# Side chains at the interface of a minibinder with RusA

The target was the Holliday junction resolvase RusA, a prophage-encoded endonuclease from Veillonellaceae.

Target sequence: MNQPYTFTITGRPITKKNSMRRTKNSLMQSKQYAAYEESALWQLKVRHKENTIDCPVIMTALYYMPNRKSWPDLIGLLQATCDILEKAAILANDRLVVGFGDSRIAGIDKQNPHVDIGIEIVPTDGIAYTLDPYVLKNMRRA

Starting binder sequence: QPETPDVRIMREELGVEADDDGDYNFTKKQLKKLEKEAAKKDGPNYEDYLVALAIAKAAMAAQAAQ

In silico complex, binder last:
């Protein structure tokens, strides 16, 4: 993580609930995600002083879990982080994320579960993104 | 992994660490202490106290919802 826009969100990384989970534990998970999201939004509001990014970016997120129990899926974590960055007005829209770089569940940190996030603005000479019709279409959906 | 300043404040000044599930637990007294430090606004660690306060408020809201 080495971007001009870098963030750390303290707290156990947790995924958004989806409608496929209809157990007592899924209701508890939904409340846990809401608390995580609230904390994340406040942390970002305090530390993020920059204008909203309204151009394509690569978002690299390195997740540090507290242990190997309840290990979430990486895609769910990425979706949650993108949603949080949009809600925090760091990104104008999460569709601006056109790549995830080296994003991964990067390790275990029992005492300080967290995620390190870096945002890299796609260079103006990023020809593959600007010339590829599929990439152009996805960028314009933002 | 280097410890962020907000986590250091919670651990060293309040004695609060993540539990075995990775969740933080705060008392009302610990929350008030964070609010007092955040109210100073001009200390070198002001923003770090604000982050710790945000974590504490969210953790207490999650506990109340149980």
């Amino acid at each position: 993580m080495n971007q001009p826009y870098t963030f750390t969100i303290t707290g156990r990384p947790i995924t958004k609930k989806n409608s496929m989970r209809r157990t007592k534990n899924s209701l508890m998970q939904s409340k846990q995600y809401a608390a995580y999201e609230e904390s994340a939004l406040w942390q970002l509001k305090v530390r993020h002083k920059e204008n909203t990014i309204d151009c394509p970016v690569i978002m690299t997120a390195l997740y540090y879990m507290p242990n190997r129990k309840s290990w979430p899926d990486l895609i769910g974590l990425l979706q949650a982080t993108c949603d949080i960055l949009e809600k925090a007005a760091i990104l104008a829209n999460d569709r601006l994320v056109v790549g995830f770089g080296d994003s991964r569940i990067a390790g275990i940190d029992k005492q300080n579960p967290h995620v390190d996030i870096g945002i890299e603005i796609v260079p103006t000479d990023g020809i593959a993104y600007t010339l590829d019709p599929y990439v152009l279409k996805n960028m314009r959906r933002a | 992994q280097p410890e962020t300043p907000d986590v250091r404040i919670m651990r060293e000044e309040l004695g609060v660490e993540a539990d075995d599930d990775g969740d933080y637990n705060f008392t009302k007294k610990q929350l008030k202490k964070l609010e007092k430090e955040a109210a100073k606004k001009d200390g070198p660690n002001y923003e770090d106290y604000l982050v710790a306060l945000a974590i504490a408020k969210a953790a207490m809201a999650a506990q109340a919802a149980q």

All structures were computer models, and every effect on binding was predicted from their interfaces rather than measured.

## The binder's acidic loop and third helix

Carrying D23N, the binder was predicted to bind about as well as the starting design, which remained the template. Asp23, in the binder's acidic loop, had formed a salt bridge with the target's Arg12, whereas the neutral asparagine only grazed that residue. The charge itself seemed dispensable.

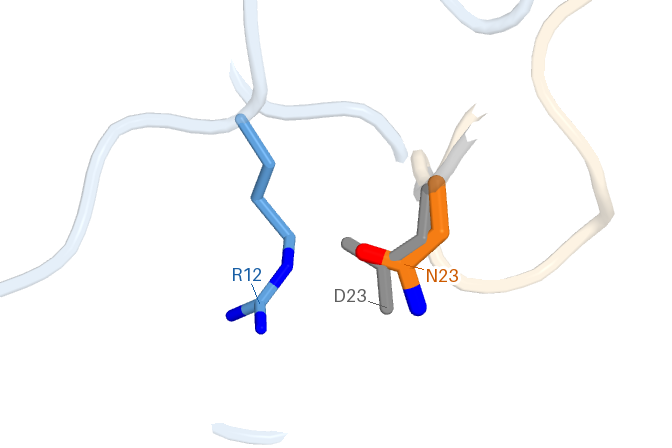
D23N beside the target's Arg12, with the old side chain in gray, the new one in orange and target residues in blue. The close-ups each come from a single predicted structure, whose polar contacts are dashed; some don't hold up in repeat predictions, and the text doesn't count them.

Our calculations indicated that I55V was neutral toward complex formation, and the template was kept. Ile55, in the binder's third helix, lay against the target's Thr10 and Gln43. Valine, also branched but one carbon smaller, reached the same residues, so that carbon apparently added little.

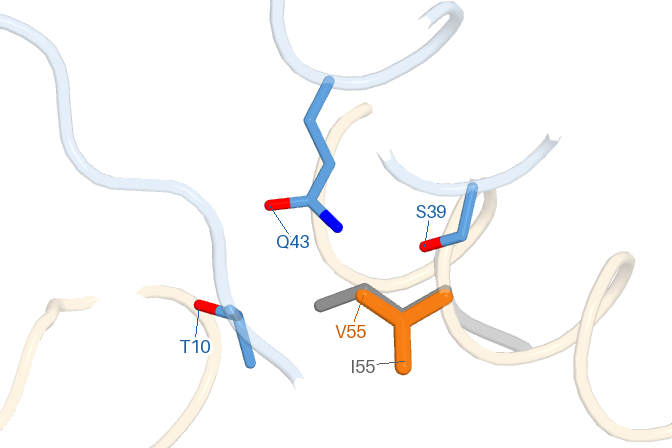
I55V with the target's Thr10, Ser39 and Gln43.

The V51D mutant was expected to bind far less avidly than the template. Val51, a turn earlier in the same helix, nestled against the target's Gln43, Val46 and Arg47. With aspartate, the binder could not be placed reliably. Even with an arginine nearby, stripping water from a carboxylate in this pocket was probably too costly.

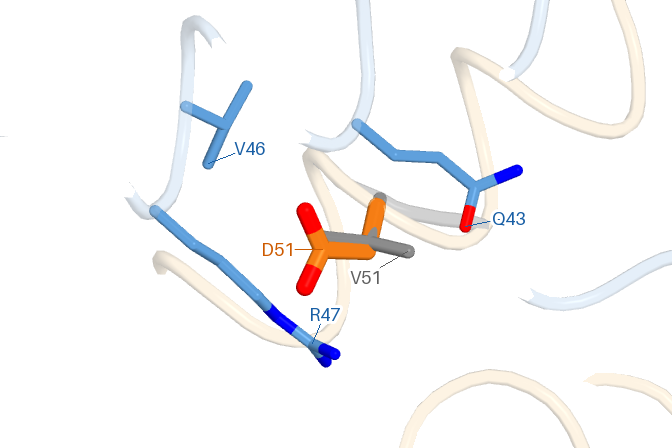
V51D laid onto the template's pose, with the target's Gln43, Val46 and Arg47.

## Around the target's Arg12 and Lys49

For the binder carrying G22K, the modelled association was strongly disfavored relative to the template. Gly22, in the acidic loop, only brushed the target's Arg12, Pro66 and Pro113, yet the lysine mutant had no dependable docking position. A side chain may have lacked room, or the loop may have needed a backbone conformation that suits glycine.

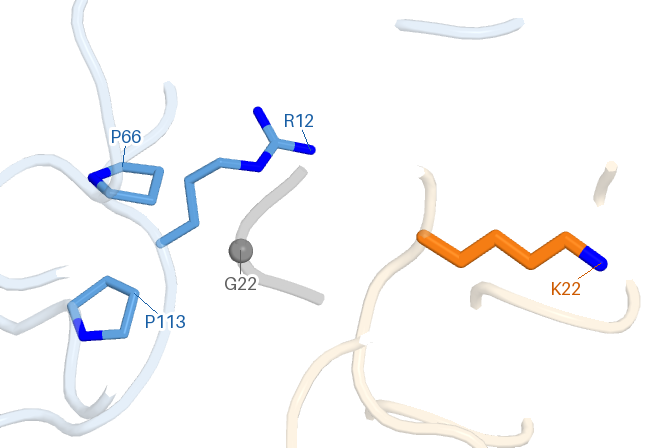
G22K laid onto the template's pose, with the target's Arg12, Pro66 and Pro113.

With D21E, the binder was probably no stronger or weaker than the template, which stayed in place. The binder's Asp21 made a backbone hydrogen bond to the target's Arg12, and glutamate preserved it. A main-chain contact would reasonably be indifferent to a slightly longer acid.

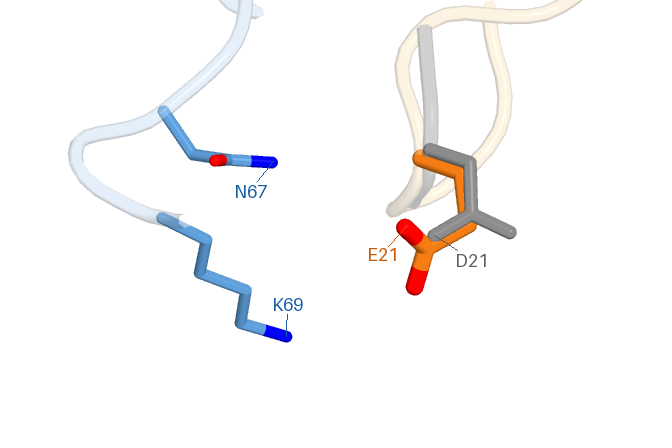
D21E with the target's Asn67 and Lys69.

The calculations indicated that E47M strongly disfavored complex formation. Glu47, in the binder's third helix, rested on the target's Val46 and paired with its Lys49. Methionine offered similar reach without the charge, and the complex became too uncertain to assign contacts. The salt bridge may have helped hold the helix in register.

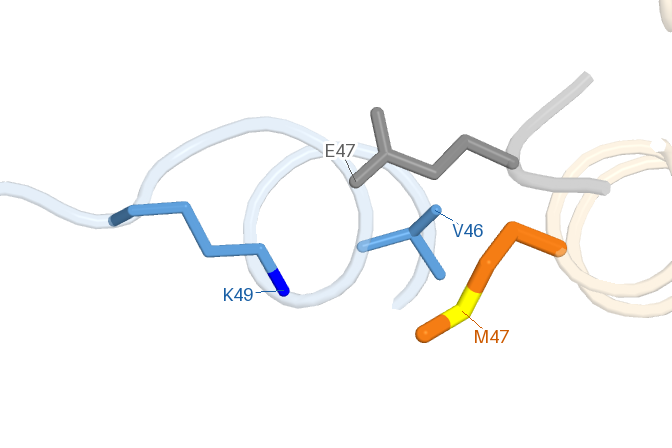
E47M with the target's Val46 and Lys49.

The G22M mutant was predicted to bind much less avidly than the template. In place of glycine's light contacts with the target's Arg12, Pro66 and Pro113, no trustworthy arrangement emerged. Since neutral methionine fared like lysine, bulk or backbone geometry was a likelier explanation than charge.

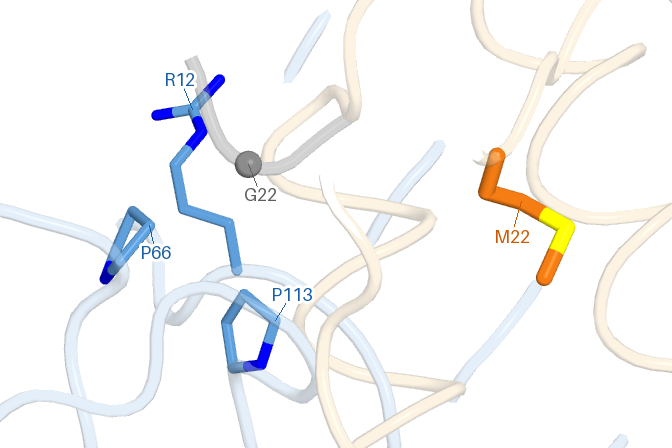
G22M laid onto the template's pose, with the target's Arg12, Pro66 and Pro113.

For the binder carrying E47Y, the computed association fell far below that of the template. Tyrosine could in principle have covered the target's Val46, but it could not reproduce glutamate's ion pair with Lys49. The models gave no convincing complex, suggesting that an aromatic ring and a hydroxyl were a poor substitute for the acid.

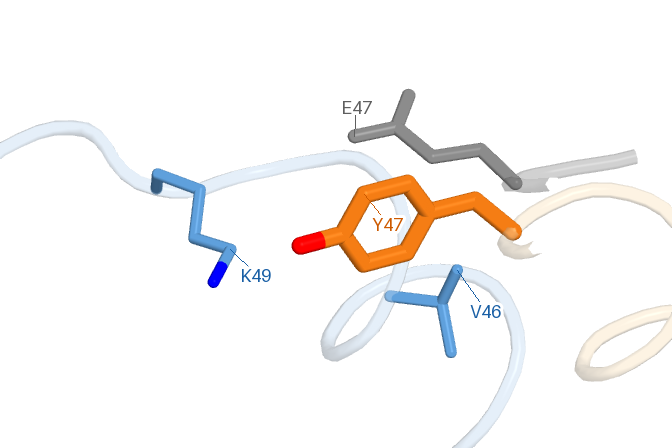
E47Y with the target's Val46 and Lys49.

## The target's helical face and neighboring loop

Carrying A62L, the binder was probably stronger than the template, and this mutant became the new template. Ala62, late in the binder's third helix, had scarcely reached the target's Ala35. Leucine extended to the target's Lys31 and Gln32, whose side chains have nonpolar stretches to pack against. Filling that gap apparently outweighed the loss of a contact between the binder's Tyr24 and the target's Thr10.

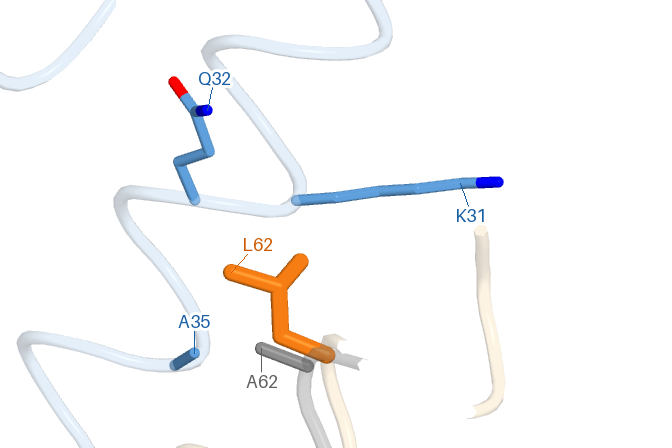
A62L with the target's Lys31, Gln32 and Ala35.

In our calculations, V51L heavily disfavored complex formation relative to the A62L template. Valine had fitted among the target's Gln43, Val46 and Arg47, but leucine left the binding mode unresolved. Because leucine is also nonpolar, this result and V51D together suggested a pocket selective for shape as well as polarity.

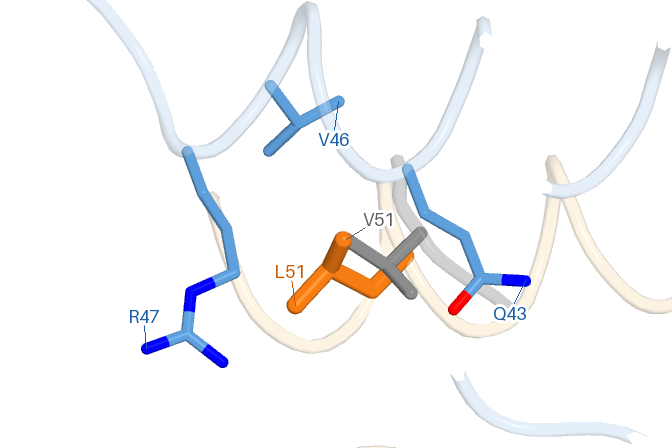
V51L with the target's Gln43, Val46 and Arg47.

The D23S mutant was expected to bind less avidly than the template. The binder's salt bridge to the target's Arg12 disappeared, and serine made no lasting contact in its place. Asparagine had been tolerated on the earlier template, so the penalty probably reflected lost reach or loop shape more than lost charge.

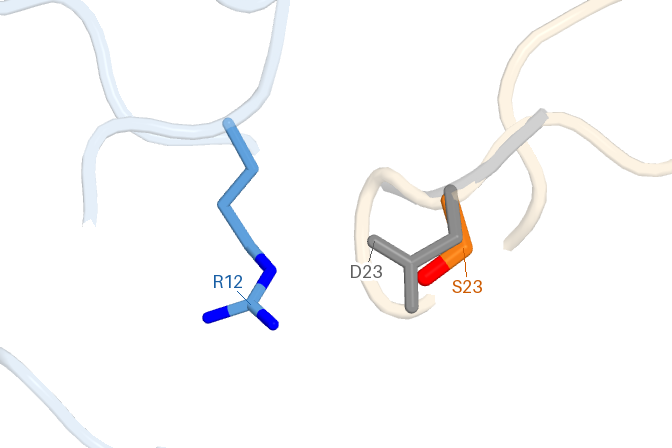
D23S with the target's Arg12.

## The binder's N-terminal region and third helix

For the binder carrying D6F, the predicted association was strongly disfavored relative to the template. Asp6, in the binder's first helix, formed a hydrogen bond with the target's Thr10 and a salt bridge with its Arg47. Phenylalanine could supply neither and may have crowded this polar site, and the binder's placement became uncertain.

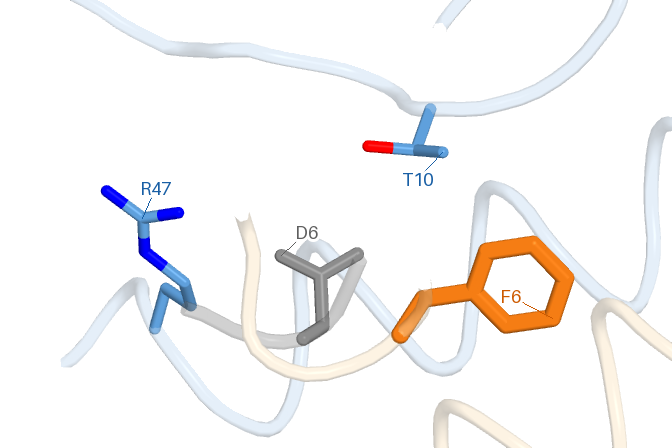
D6F with the target's Thr10 and Arg47.

With E47V, the binder was probably far weaker than the template. Glutamate's contacts with the target's Val46 and Lys49 gave way to an ill-defined complex. Flexible, aromatic and branched replacements had now all fared alike, which pointed to their shared lack of a carboxylate.

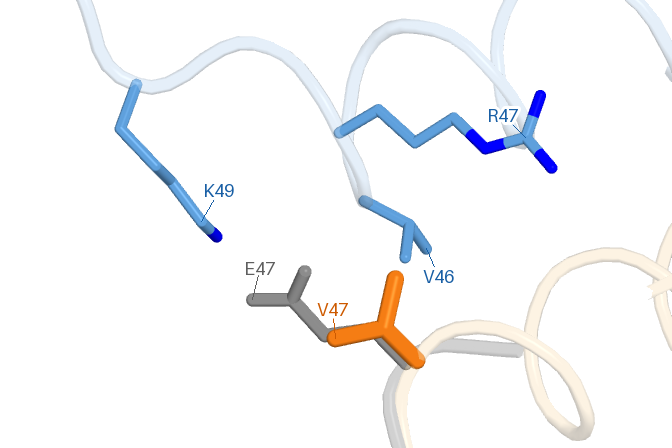
E47V with the target's Val46, Arg47 and Lys49.

Our calculations indicated that Q1G strongly favored complex formation, and it joined A62L in the template. The binder's Gln1 had hydrogen-bonded to the target's Tyr64 and lain against both Tyr64 and His114. Glycine instead used its backbone to hydrogen-bond to the target's His114 and Asp116, perhaps because the bare terminus could approach the strand more closely. Elsewhere, the binder's Val7 gained contact with the target's Thr10, while the binder's Tyr24 lost a hydrogen bond to the backbone of the target's Gln111.

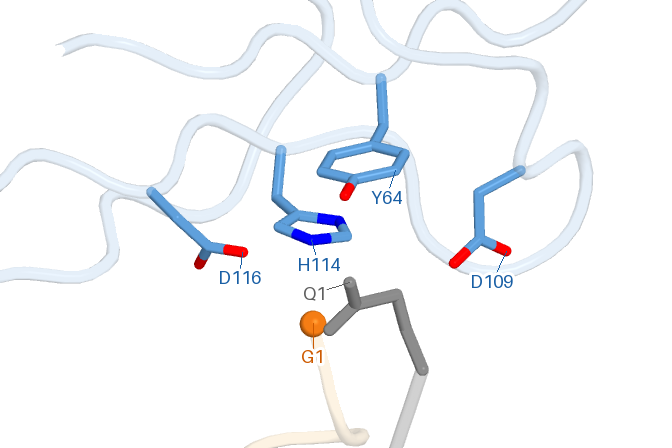
Q1G with the target's Tyr64, Asp109, His114 and Asp116.

The D6A mutant was predicted to bind less avidly than this updated template. Alanine lost aspartate's bonds to the target's Thr10 and Arg47 and found no stable partner, and the binder's Val51 also slipped away from Arg47. The penalty was milder than with phenylalanine, consistent with both losing the polar bonds and only the ring adding crowding.

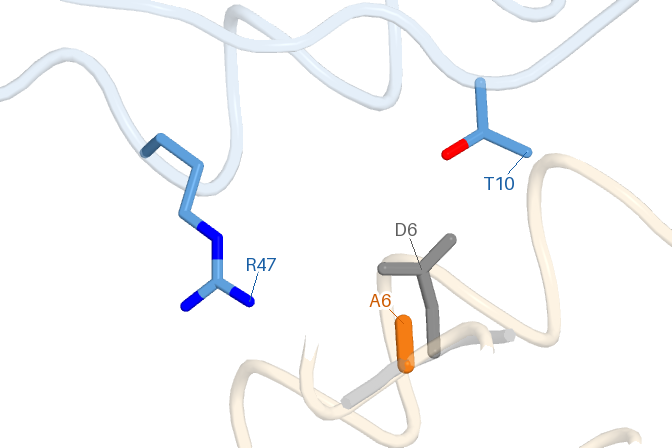
D6A with the target's Thr10 and Arg47.

For the binder carrying A58P, the modelled association was favored over the template, and the replacement was carried forward. Ala58, in the binder's third helix, touched the target's Ala35 and Ser39, and proline reached Glu38 as well. The binder's Ala54 gained a backbone hydrogen bond to Ser39 and contact with Gln43, and its Lys57 settled against the target's Trp42. Meanwhile, the binder's Asp20 lost its salt bridge to the target's Lys110, and its Ile55 left Gln43. Proline usually disrupts helices because it has no amide hydrogen, but here it may have freed the Ala54 carbonyl, a turn earlier, to bond with the target.

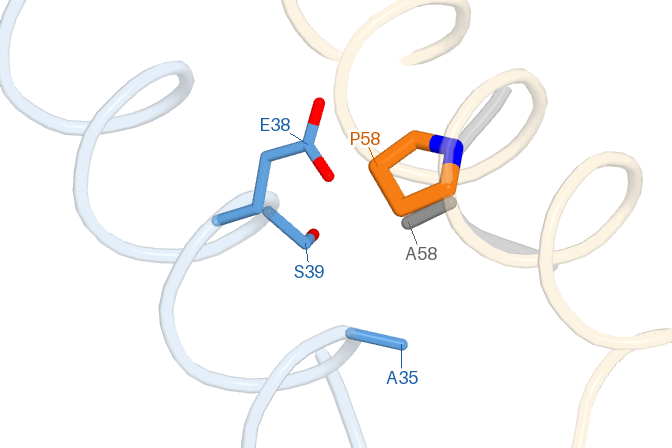
A58P with the target's Ala35, Glu38 and Ser39.

## The interface as a whole

The best design combined A62L, Q1G and A58P. It was predicted to bind far better than the starting design, and its interface was modelled with confidence.

Final binder sequence: GPETPDVRIMREELGVEADDDGDYNFTKKQLKKLEKEAAKKDGPNYEDYLVALAIAKPAMALQAAQ

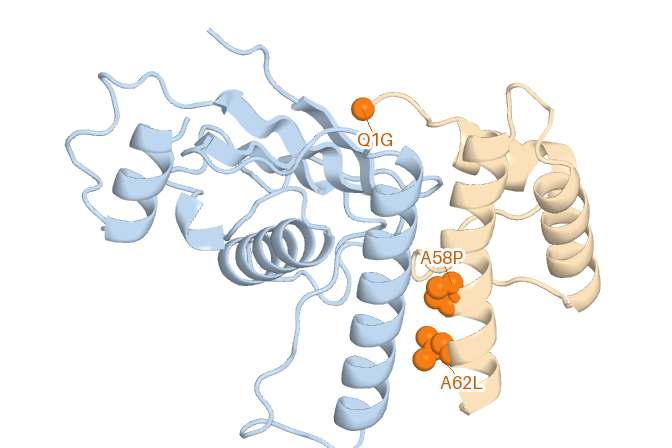
The whole final complex, with the target in pale blue, the binder in pale orange and the side chains that differ from the start as orange spheres.

The predictions favored a binder that met the target's basic residues with acids: Asp6 against Arg47 and Thr10, and Glu47 against Lys49. Every nonpolar replacement tried at these binder positions was disfavored. The binder's acidic loop was more forgiving, accepting aspartate or glutamate at position 21 and aspartate or asparagine at 23, although serine at 23 was disfavored.

Along the target's helical face, the predictions favored nonpolar side chains sized to the space available. Binder position 51 called for valine, with both aspartate and leucine best avoided, while position 55 took isoleucine or valine. Proline at 58 suited the surface around the target's Glu38 and Ser39, probably as a local exception to its usual effect on helices. Leucine at 62 reached the target's Lys31 and Gln32 where alanine fell short.

Where the binder's backbone came close to the target, the predictions favored glycine. It was preferred at position 1, beside the target's His114 and Asp116, and at position 22, near the target's Arg12, Pro66 and Pro113, where long side chains were best avoided whether charged or neutral.